# Side-chain choices in a minibinder against a HigA antidote protein

The target was the addiction module antidote protein of the HigA family, from Burkholderiales.

Target sequence: MFKNGMRPIHPGEILVEDYIKPMGVSVRAVSLALHVPYSRLSEITKGERGVSADTALRLERYFGSEAQGWLNLQSAYDLRIAEMSAGKAIAKAIKPLASTT

Starting minibinder sequence: GKYTDEEIEEILGPSGFEDFQYYRFKAKSPEEAAEKAKNMAVELAKAQGIAIDPDIALDYYLDILEQQQQ

Folding the sequences together gives this model.
């Protein structure tokens, strides 16, 4: 029960807790260093906007963390959100191909 | 509309266009479109040194808003 009740973790939280805070940089300083609008970074750190491939490549260059890792985190988040919002309805509506007897 | 996605992307580059496109679906009124277009023009100038005419940005957002309401 509690495993299914755990909140999804947005990649922006990972960015803040594992990179920005430990390194003592500001969100504005990061946005300047990445050459992206402050609003892109601010919204990502607030969990309001996803990490795109463009952002992931810039984060890899700047922080050294692999771009694929950021995209995997984003995909995992998106899947979790979709499961929470539509998972029961999908399971009810669609029968697995292997159960067609 | 007055400006194609390809024309805007040529002005902004792929990264700037991503930000520009992100906010086009957020505007739900002409007033909100004007605010978002102005803010994005300023932010792209700061971040990337891209000087897009605010009137071009506004026209693009208003054209998209009009198409979505048809």
């Amino acid at each position: 029960m509690f495993k299914n009740g755990m909140r999804p973790i947005h990649p922006g939280e990972i960015l803040v807790e594992d990179y920005i805070k430990p390194m003592g940089v500001s969100v504005r300083a990061v946005s300047l260093a990445l050459h992206v609008p402050y609003s892109r970074l601010s919204e990502i750190t607030k969990g309001e906007r996803g990490v795109s491939a463009d952002t992931a490549l810039r984060l890899e260059r700047y922080f050294g963390s692999e771009a694929q890792g950021w995209l995997n985190l984003q995909s995992a988040y998106d899947l979790r959100i979709a499961e929470m919002s539509a998972g029961k309805a999908i399971a009810k509506a669609i029968k697995p191909l292997a159960s067609t007897t | 509309g007055k400006y194609t996605d390809e024309e805007i992307e040529e002005i902004l580059g792929p990264s700037g266009f991503e930000d520009f496109q992100y906010y086009r679906f957020k505007a739900k009124s002409p007033e909100e479109a004007a605010e978002k277009a102005k803010n994005m023009a300023v932010e792209l100038a700061k971040a990337q040194g891209i000087a897009i005419d605010p009137d071009i940005a506004l026209d693009y957002y208003l054209d998209i808003l009009e198409q979505q309401q048809q």

All structures and effects described here were predicted by computation, and binding was never measured.

## 1. Position 44

The first variant changed L to F at position 44, in the binder's third helix, and was predicted to diminish binding. Neither it nor the starting design could be placed reliably on the target, so no contacts explained the loss. Phenylalanine is bulkier and more rigid than leucine and may have fitted less well. The starting design remained the template, the best design so far on which each new variant was built.

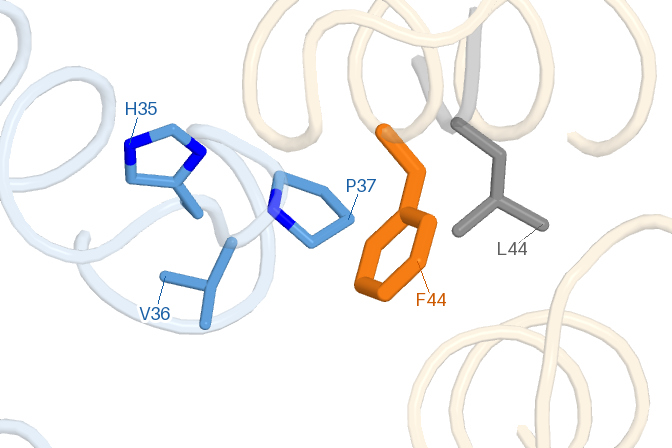
The L to F mutation at binder position 44, with the old side chain in gray, the new one in orange, and target H35, V36 and P37 in blue. Throughout, dashed lines are the polar contacts of just the one model drawn; only those that persist from model to model count as bonds in the text.

## 2. Position 23

Mutating Y to L at position 23, in the binder's second helix, was expected to hurt. Leucine kept some hydrophobic bulk but gave up the aromatic ring and the hydroxyl that lets tyrosine form hydrogen bonds. Either loss might have mattered, but the binding mode was uncertain both before and after. Y23 was kept.

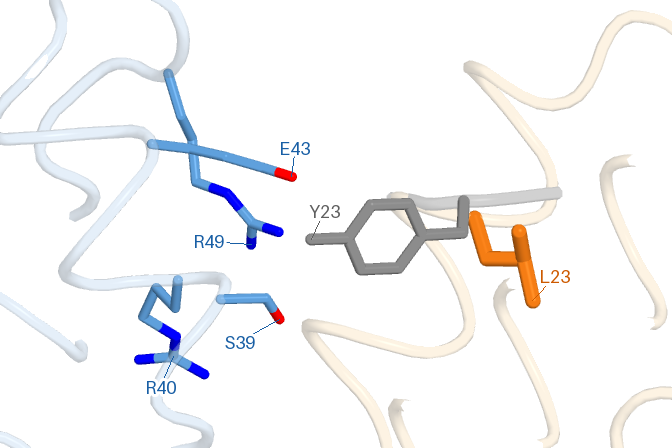
The Y to L mutation at binder position 23, shown with target S39, R40, E43 and R49.

## 3. Position 15

A change of S to N at position 15, also in the second helix, was expected to reduce affinity. Both residues are polar, but asparagine is larger and presents its hydrogen-bonding groups differently. With no dependable placement for either design, the cause stayed unresolved, and the template retained serine.

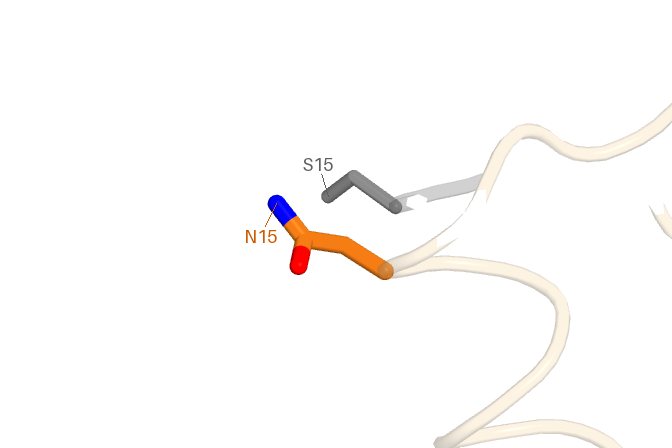
The S to N mutation at binder position 15, with the old binder laid onto the new pose and no target residue near enough to draw.

## 4. Position 43

The mutation of E to D at position 43, in the binder's third helix, was predicted to be tolerated, with little change either way. It preserved the negative charge and shortened the side chain by one methylene group. Because neither design had a well-defined interface, this said little about the length preferred in a docked binder. The mutation was not carried forward.

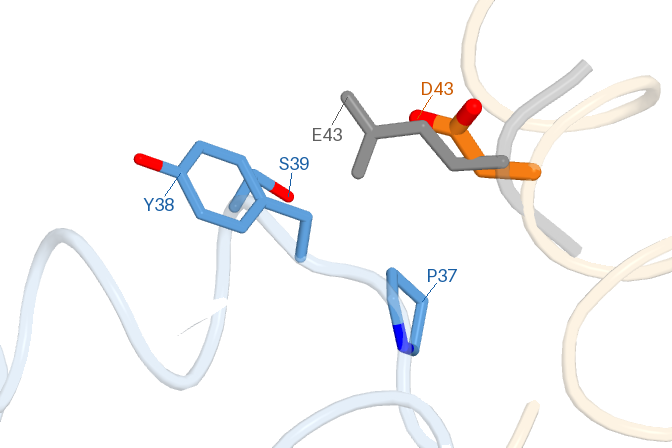
The E to D mutation at binder position 43, shown with target P37, Y38 and S39.

## 5. Position 19

Changing D to A at position 19, in the binder's second helix, was predicted to be damaging. Alanine generally favors a helix more than aspartate does, so the loss suggested that the carboxylate had a role of its own. Neither model was certain enough to identify a partner for it. D19 stayed in the template.

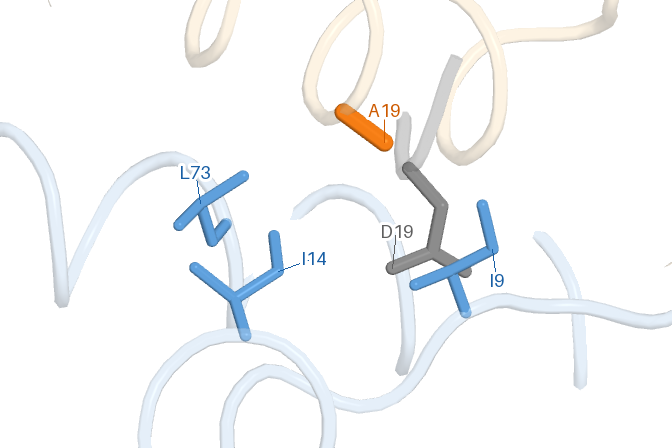
The D to A mutation at binder position 19, with the old binder laid onto the new pose and target I9, I14 and L73 drawn.

## 6. Position 46

The next variant changed K to E at position 46, in the third helix, and was predicted to boost binding greatly. With lysine, the binder had no settled position on the target. With glutamate, it took up a defined pose in which binder E46 formed a salt bridge with target R28.

Charge complementarity was the likely explanation. A lysine near that arginine would bring two positive charges together, whereas a carboxylate can both attract the guanidinium group and accept hydrogen bonds from it. This variant became the template.

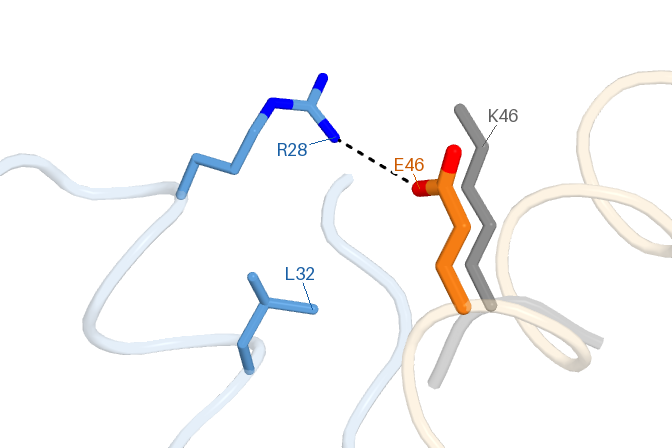
The K to E mutation at binder position 46, shown with target R28 and L32.

## 7. Position 57

On the new template, A to I at position 57, in the binder's fourth helix, was expected to hurt badly. A57 had made no consistent contact with the target, yet with isoleucine the whole binding mode became uncertain. The contacts did not explain this. A larger, branched side chain may have altered the binder's own packing in a way that this particular sequence accommodated poorly. The variant was set aside.

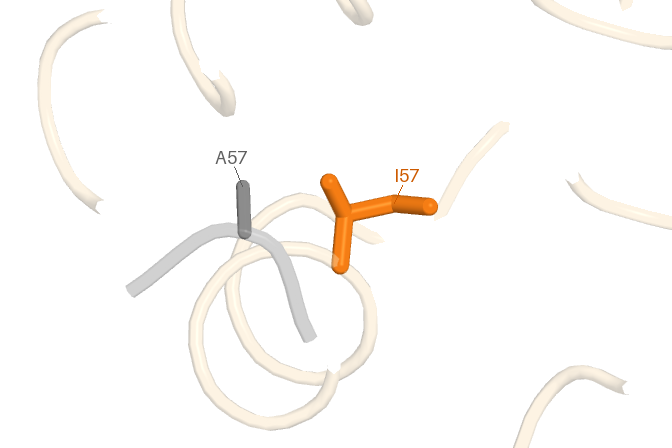
The A to I mutation at binder position 57, with no target residue close enough to show.

## 8. Position 53

Mutating D to N at position 53, in a binder loop, was expected to leave affinity about the same. Neither the acid nor its neutral amide engaged the target steadily, which was consistent with the charge mattering little here. Elsewhere, binder E46 gained packing against target L32, without an evident overall benefit. The template was unchanged.

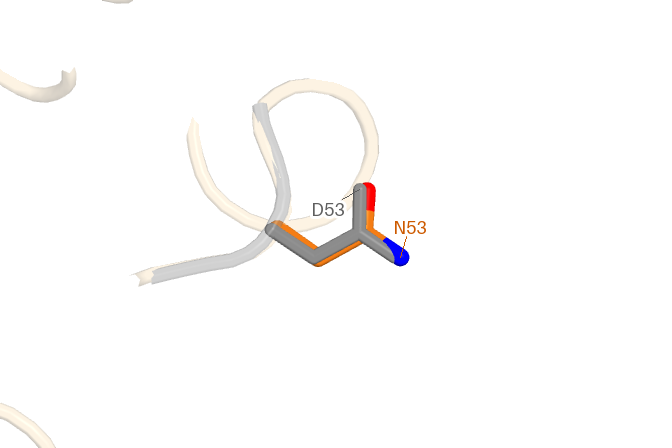
The D to N mutation at binder position 53, with no target residue within drawing range.

## 9. Position 43

The change of E to M at position 43 was predicted to diminish binding sharply. In the template, binder E43 lay against target P37 and S39 and formed hydrogen bonds with both the backbone and the side chain of S39. The methionine variant could not be docked with confidence.

Methionine has comparable reach and can pack well, but its sulfur is a poor hydrogen-bond acceptor. The carboxylate, which the earlier aspartate variant had preserved, was therefore probably the important feature. Glutamate was retained.

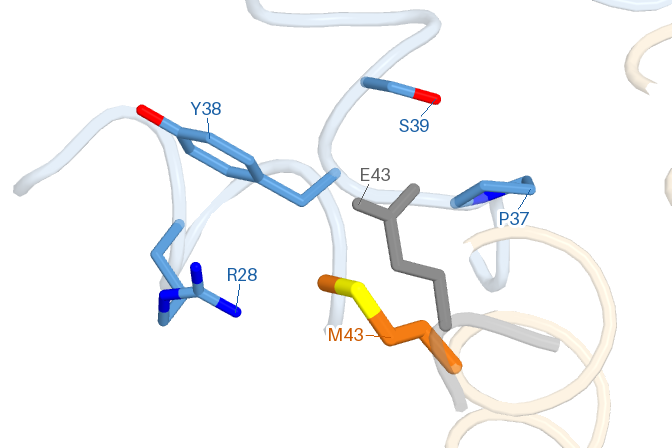
The E to M mutation at binder position 43, with the variant laid onto the template's pose beside target R28, P37, Y38 and S39.

## 10. Position 46

Changing E to D at position 46 was expected to reduce affinity severely. Binder E46 had paired with target R28, whereas the aspartate variant had no reliable pose despite carrying the same charge. The shorter side chain plausibly could not bring its carboxylate to the arginine. Together with the lysine of the starting design, this suggested that the position needed both negative charge and sufficient length. E46 stayed.

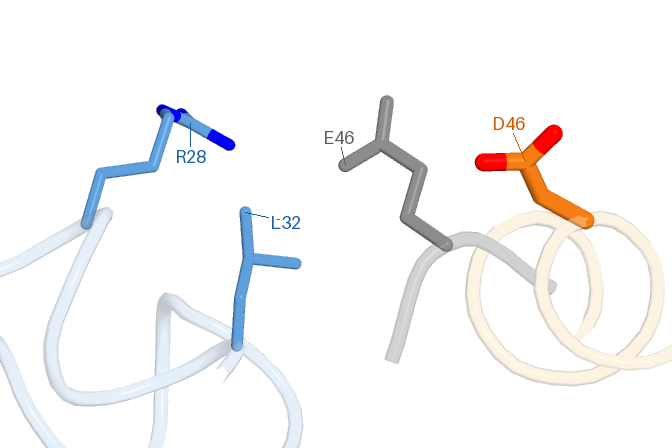
The E to D mutation at binder position 46, superimposed on the template's pose with target R28 and L32.

## 11. Position 47

A mutation of A to K at position 47, in the third helix, was predicted to be highly damaging. Binder A47 had nestled against target H35 and V36, with its backbone hydrogen-bonded to H35. With lysine, no clear binding mode remained. A backbone hydrogen bond requires close approach, and a long, charged side chain probably could not fit where a methyl group had sat. The template kept alanine.

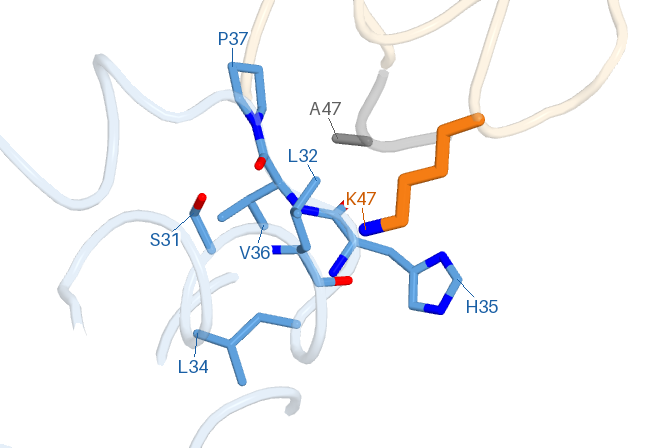
The A to K mutation at binder position 47, laid onto the template's pose among target S31, L32, L34, H35, V36 and P37.

## 12. Position 18

Mutating E to H at position 18, in the second helix, was expected to hurt considerably. Binder E18 had formed a salt bridge with target R40 and a hydrogen bond with target S52, although it also lay near the negative charge of target D54. The histidine variant's placement was uncertain. A mostly neutral imidazole might have eased the repulsion, but giving up the favorable interactions apparently cost much more. The mutation was dropped.

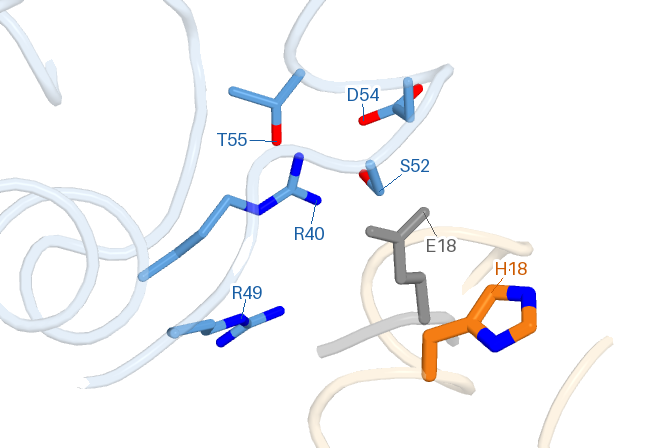
The E to H mutation at binder position 18, overlaid on the template's pose with target R40, R49, S52, D54 and T55.

## 13. Position 25

The variant with F to K at position 25, in the second helix, was expected to enhance affinity. Neither side chain made lasting contact with the target. The differences appeared elsewhere: binder E46 and A47 both gained packing against target L32, while binder D19 lost its packing against target R40.

Replacing an aromatic group with a flexible, charged one may have adjusted how the helices sat on the target, but any such effect was indirect. The variant became the template, now carrying K25 and E46.

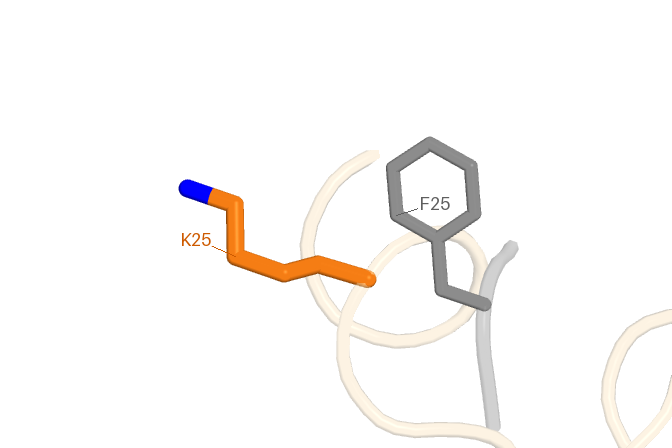
The F to K mutation at binder position 25, with no target residue near enough to appear.

## 14. Position 53

On the template containing K25, D to N at position 53 was predicted to be tolerated, with no clear gain or loss. As before, this loop position had no stable contact with the target in either form. Its charge thus seemed unimportant in both backgrounds, and aspartate was left in place.

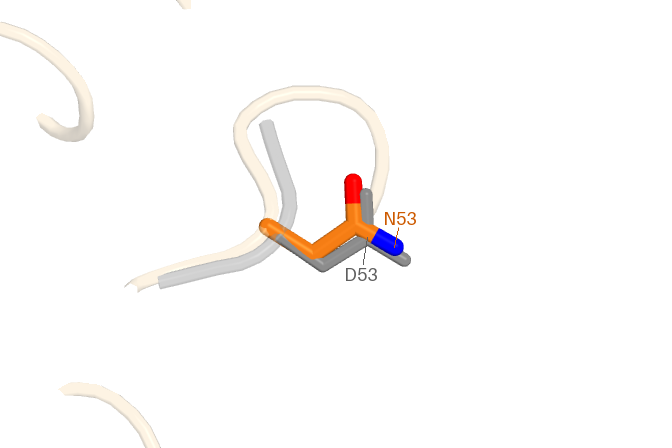
The D to N mutation at binder position 53, with no target residue close enough to include.

## 15. Position 19

Changing D to E at position 19 was predicted to diminish binding greatly. Binder D19 had rested against target P37 and formed salt bridges with target R40 and R49. With glutamate, the complex was no longer well defined.

The charge was conserved, so the extra methylene group probably moved the carboxylate out of a position that suited both arginines. Given the earlier loss with alanine, the site appeared to need an acid of aspartate's length. D19 was kept.

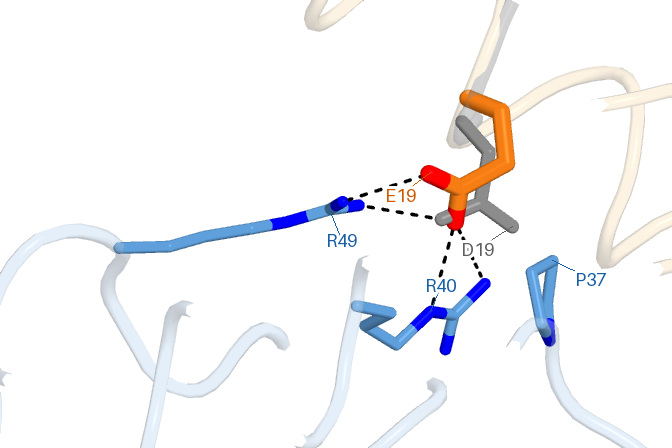
The D to E mutation at binder position 19, shown with target P37, R40 and R49.

## 16. Position 57

Made on the template containing K25, A to I at position 57 was predicted to be strongly advantageous. Neither residue touched the target consistently, so direct contacts offered no explanation.

The same mutation had been expected to hurt badly in variant 7, and the only difference in background was F25 in place of K25. The effect of isoleucine therefore depended on position 25. One possibility was that the binder could accommodate extra bulk at position 57 only once the phenylalanine was gone. I57 joined K25 and E46 in the template.

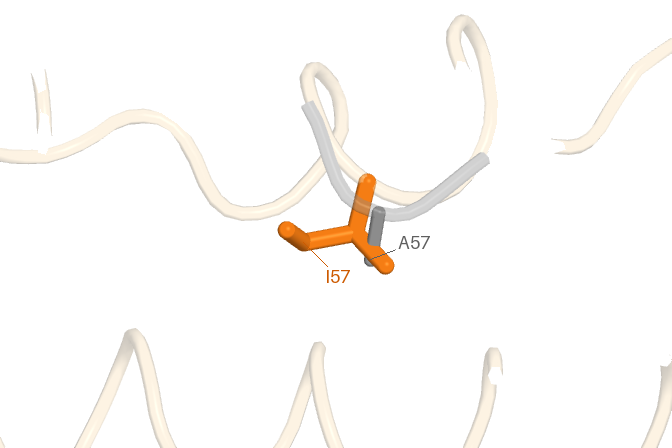
The A to I mutation at binder position 57, with no target residue near enough to be drawn.

## 17. Position 22

Mutating Y to I at position 22, in the second helix, was expected to reduce affinity greatly. Binder Y22 had lain against target R49 and formed a hydrogen bond with the backbone of target E48. Isoleucine still packed against R49, but the hydrogen bond was gone. The missing hydroxyl was a likely cause, although a flat ring may also have suited the arginine better than a branched aliphatic group. Tyrosine was retained.

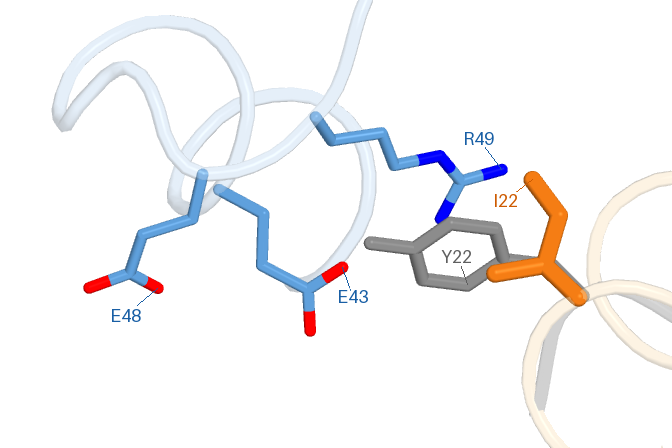
The Y to I mutation at binder position 22, shown with target E43, E48 and R49.

## The resulting design

The best design overall was variant 16, which combined K to E at position 46, F to K at position 25 and A to I at position 57. It was predicted to bind far better than the starting design, and its interface was modelled with confidence.

Final sequence: GKYTDEEIEEILGPSGFEDFQYYRKKAKSPEEAAEKAKNMAVELAEAQGIAIDPDIILDYYLDILEQQQQ

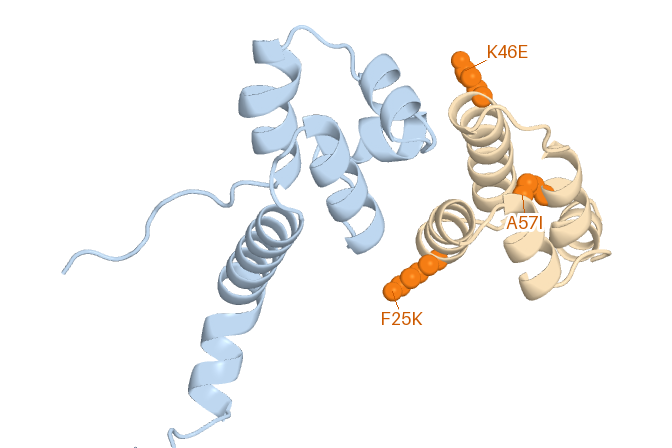
The whole final complex, with the target in pale blue, the binder in pale orange, and the side chains that differ from the start as orange spheres.

## What the target wanted from a binder

Along the binder's second helix, the predictions favored precisely placed polar groups. Position 19 called for aspartate, which paired with target R40 and R49, and position 22 for tyrosine, which reached the backbone of target E48. Glutamate was preferred to histidine at position 18, where it hydrogen-bonded to target S52, although its earlier salt bridge was not seen in the final model. In that model, binder S15 formed hydrogen bonds with target R40 and D54, and binder Y23 with target S39 and E43, possibly explaining why their replacements had fared worse.

Along the third helix, the predictions favored acids beside a closely packed patch. Binder E43 supplied a carboxylate to the backbone of target Y38 and S39, and binder E46 had the charge and reach to meet target R28. A small alanine at position 47 fitted against target L32, H35 and V36. Binder M40 and L44 covered target P37, and binder Q48 hydrogen-bonded to the backbone of target H35, though positions 40 and 48 were never varied.

The predictions argued against lysine at position 46 or 47, phenylalanine at 44, and removal of the polar groups at 18, 19, 22, 23 or 43. They also disfavored exchanging aspartate and glutamate at 19 or 46, however conservative that looked. Away from the interface, they favored lysine at position 25, and isoleucine at position 57 only when that lysine was present.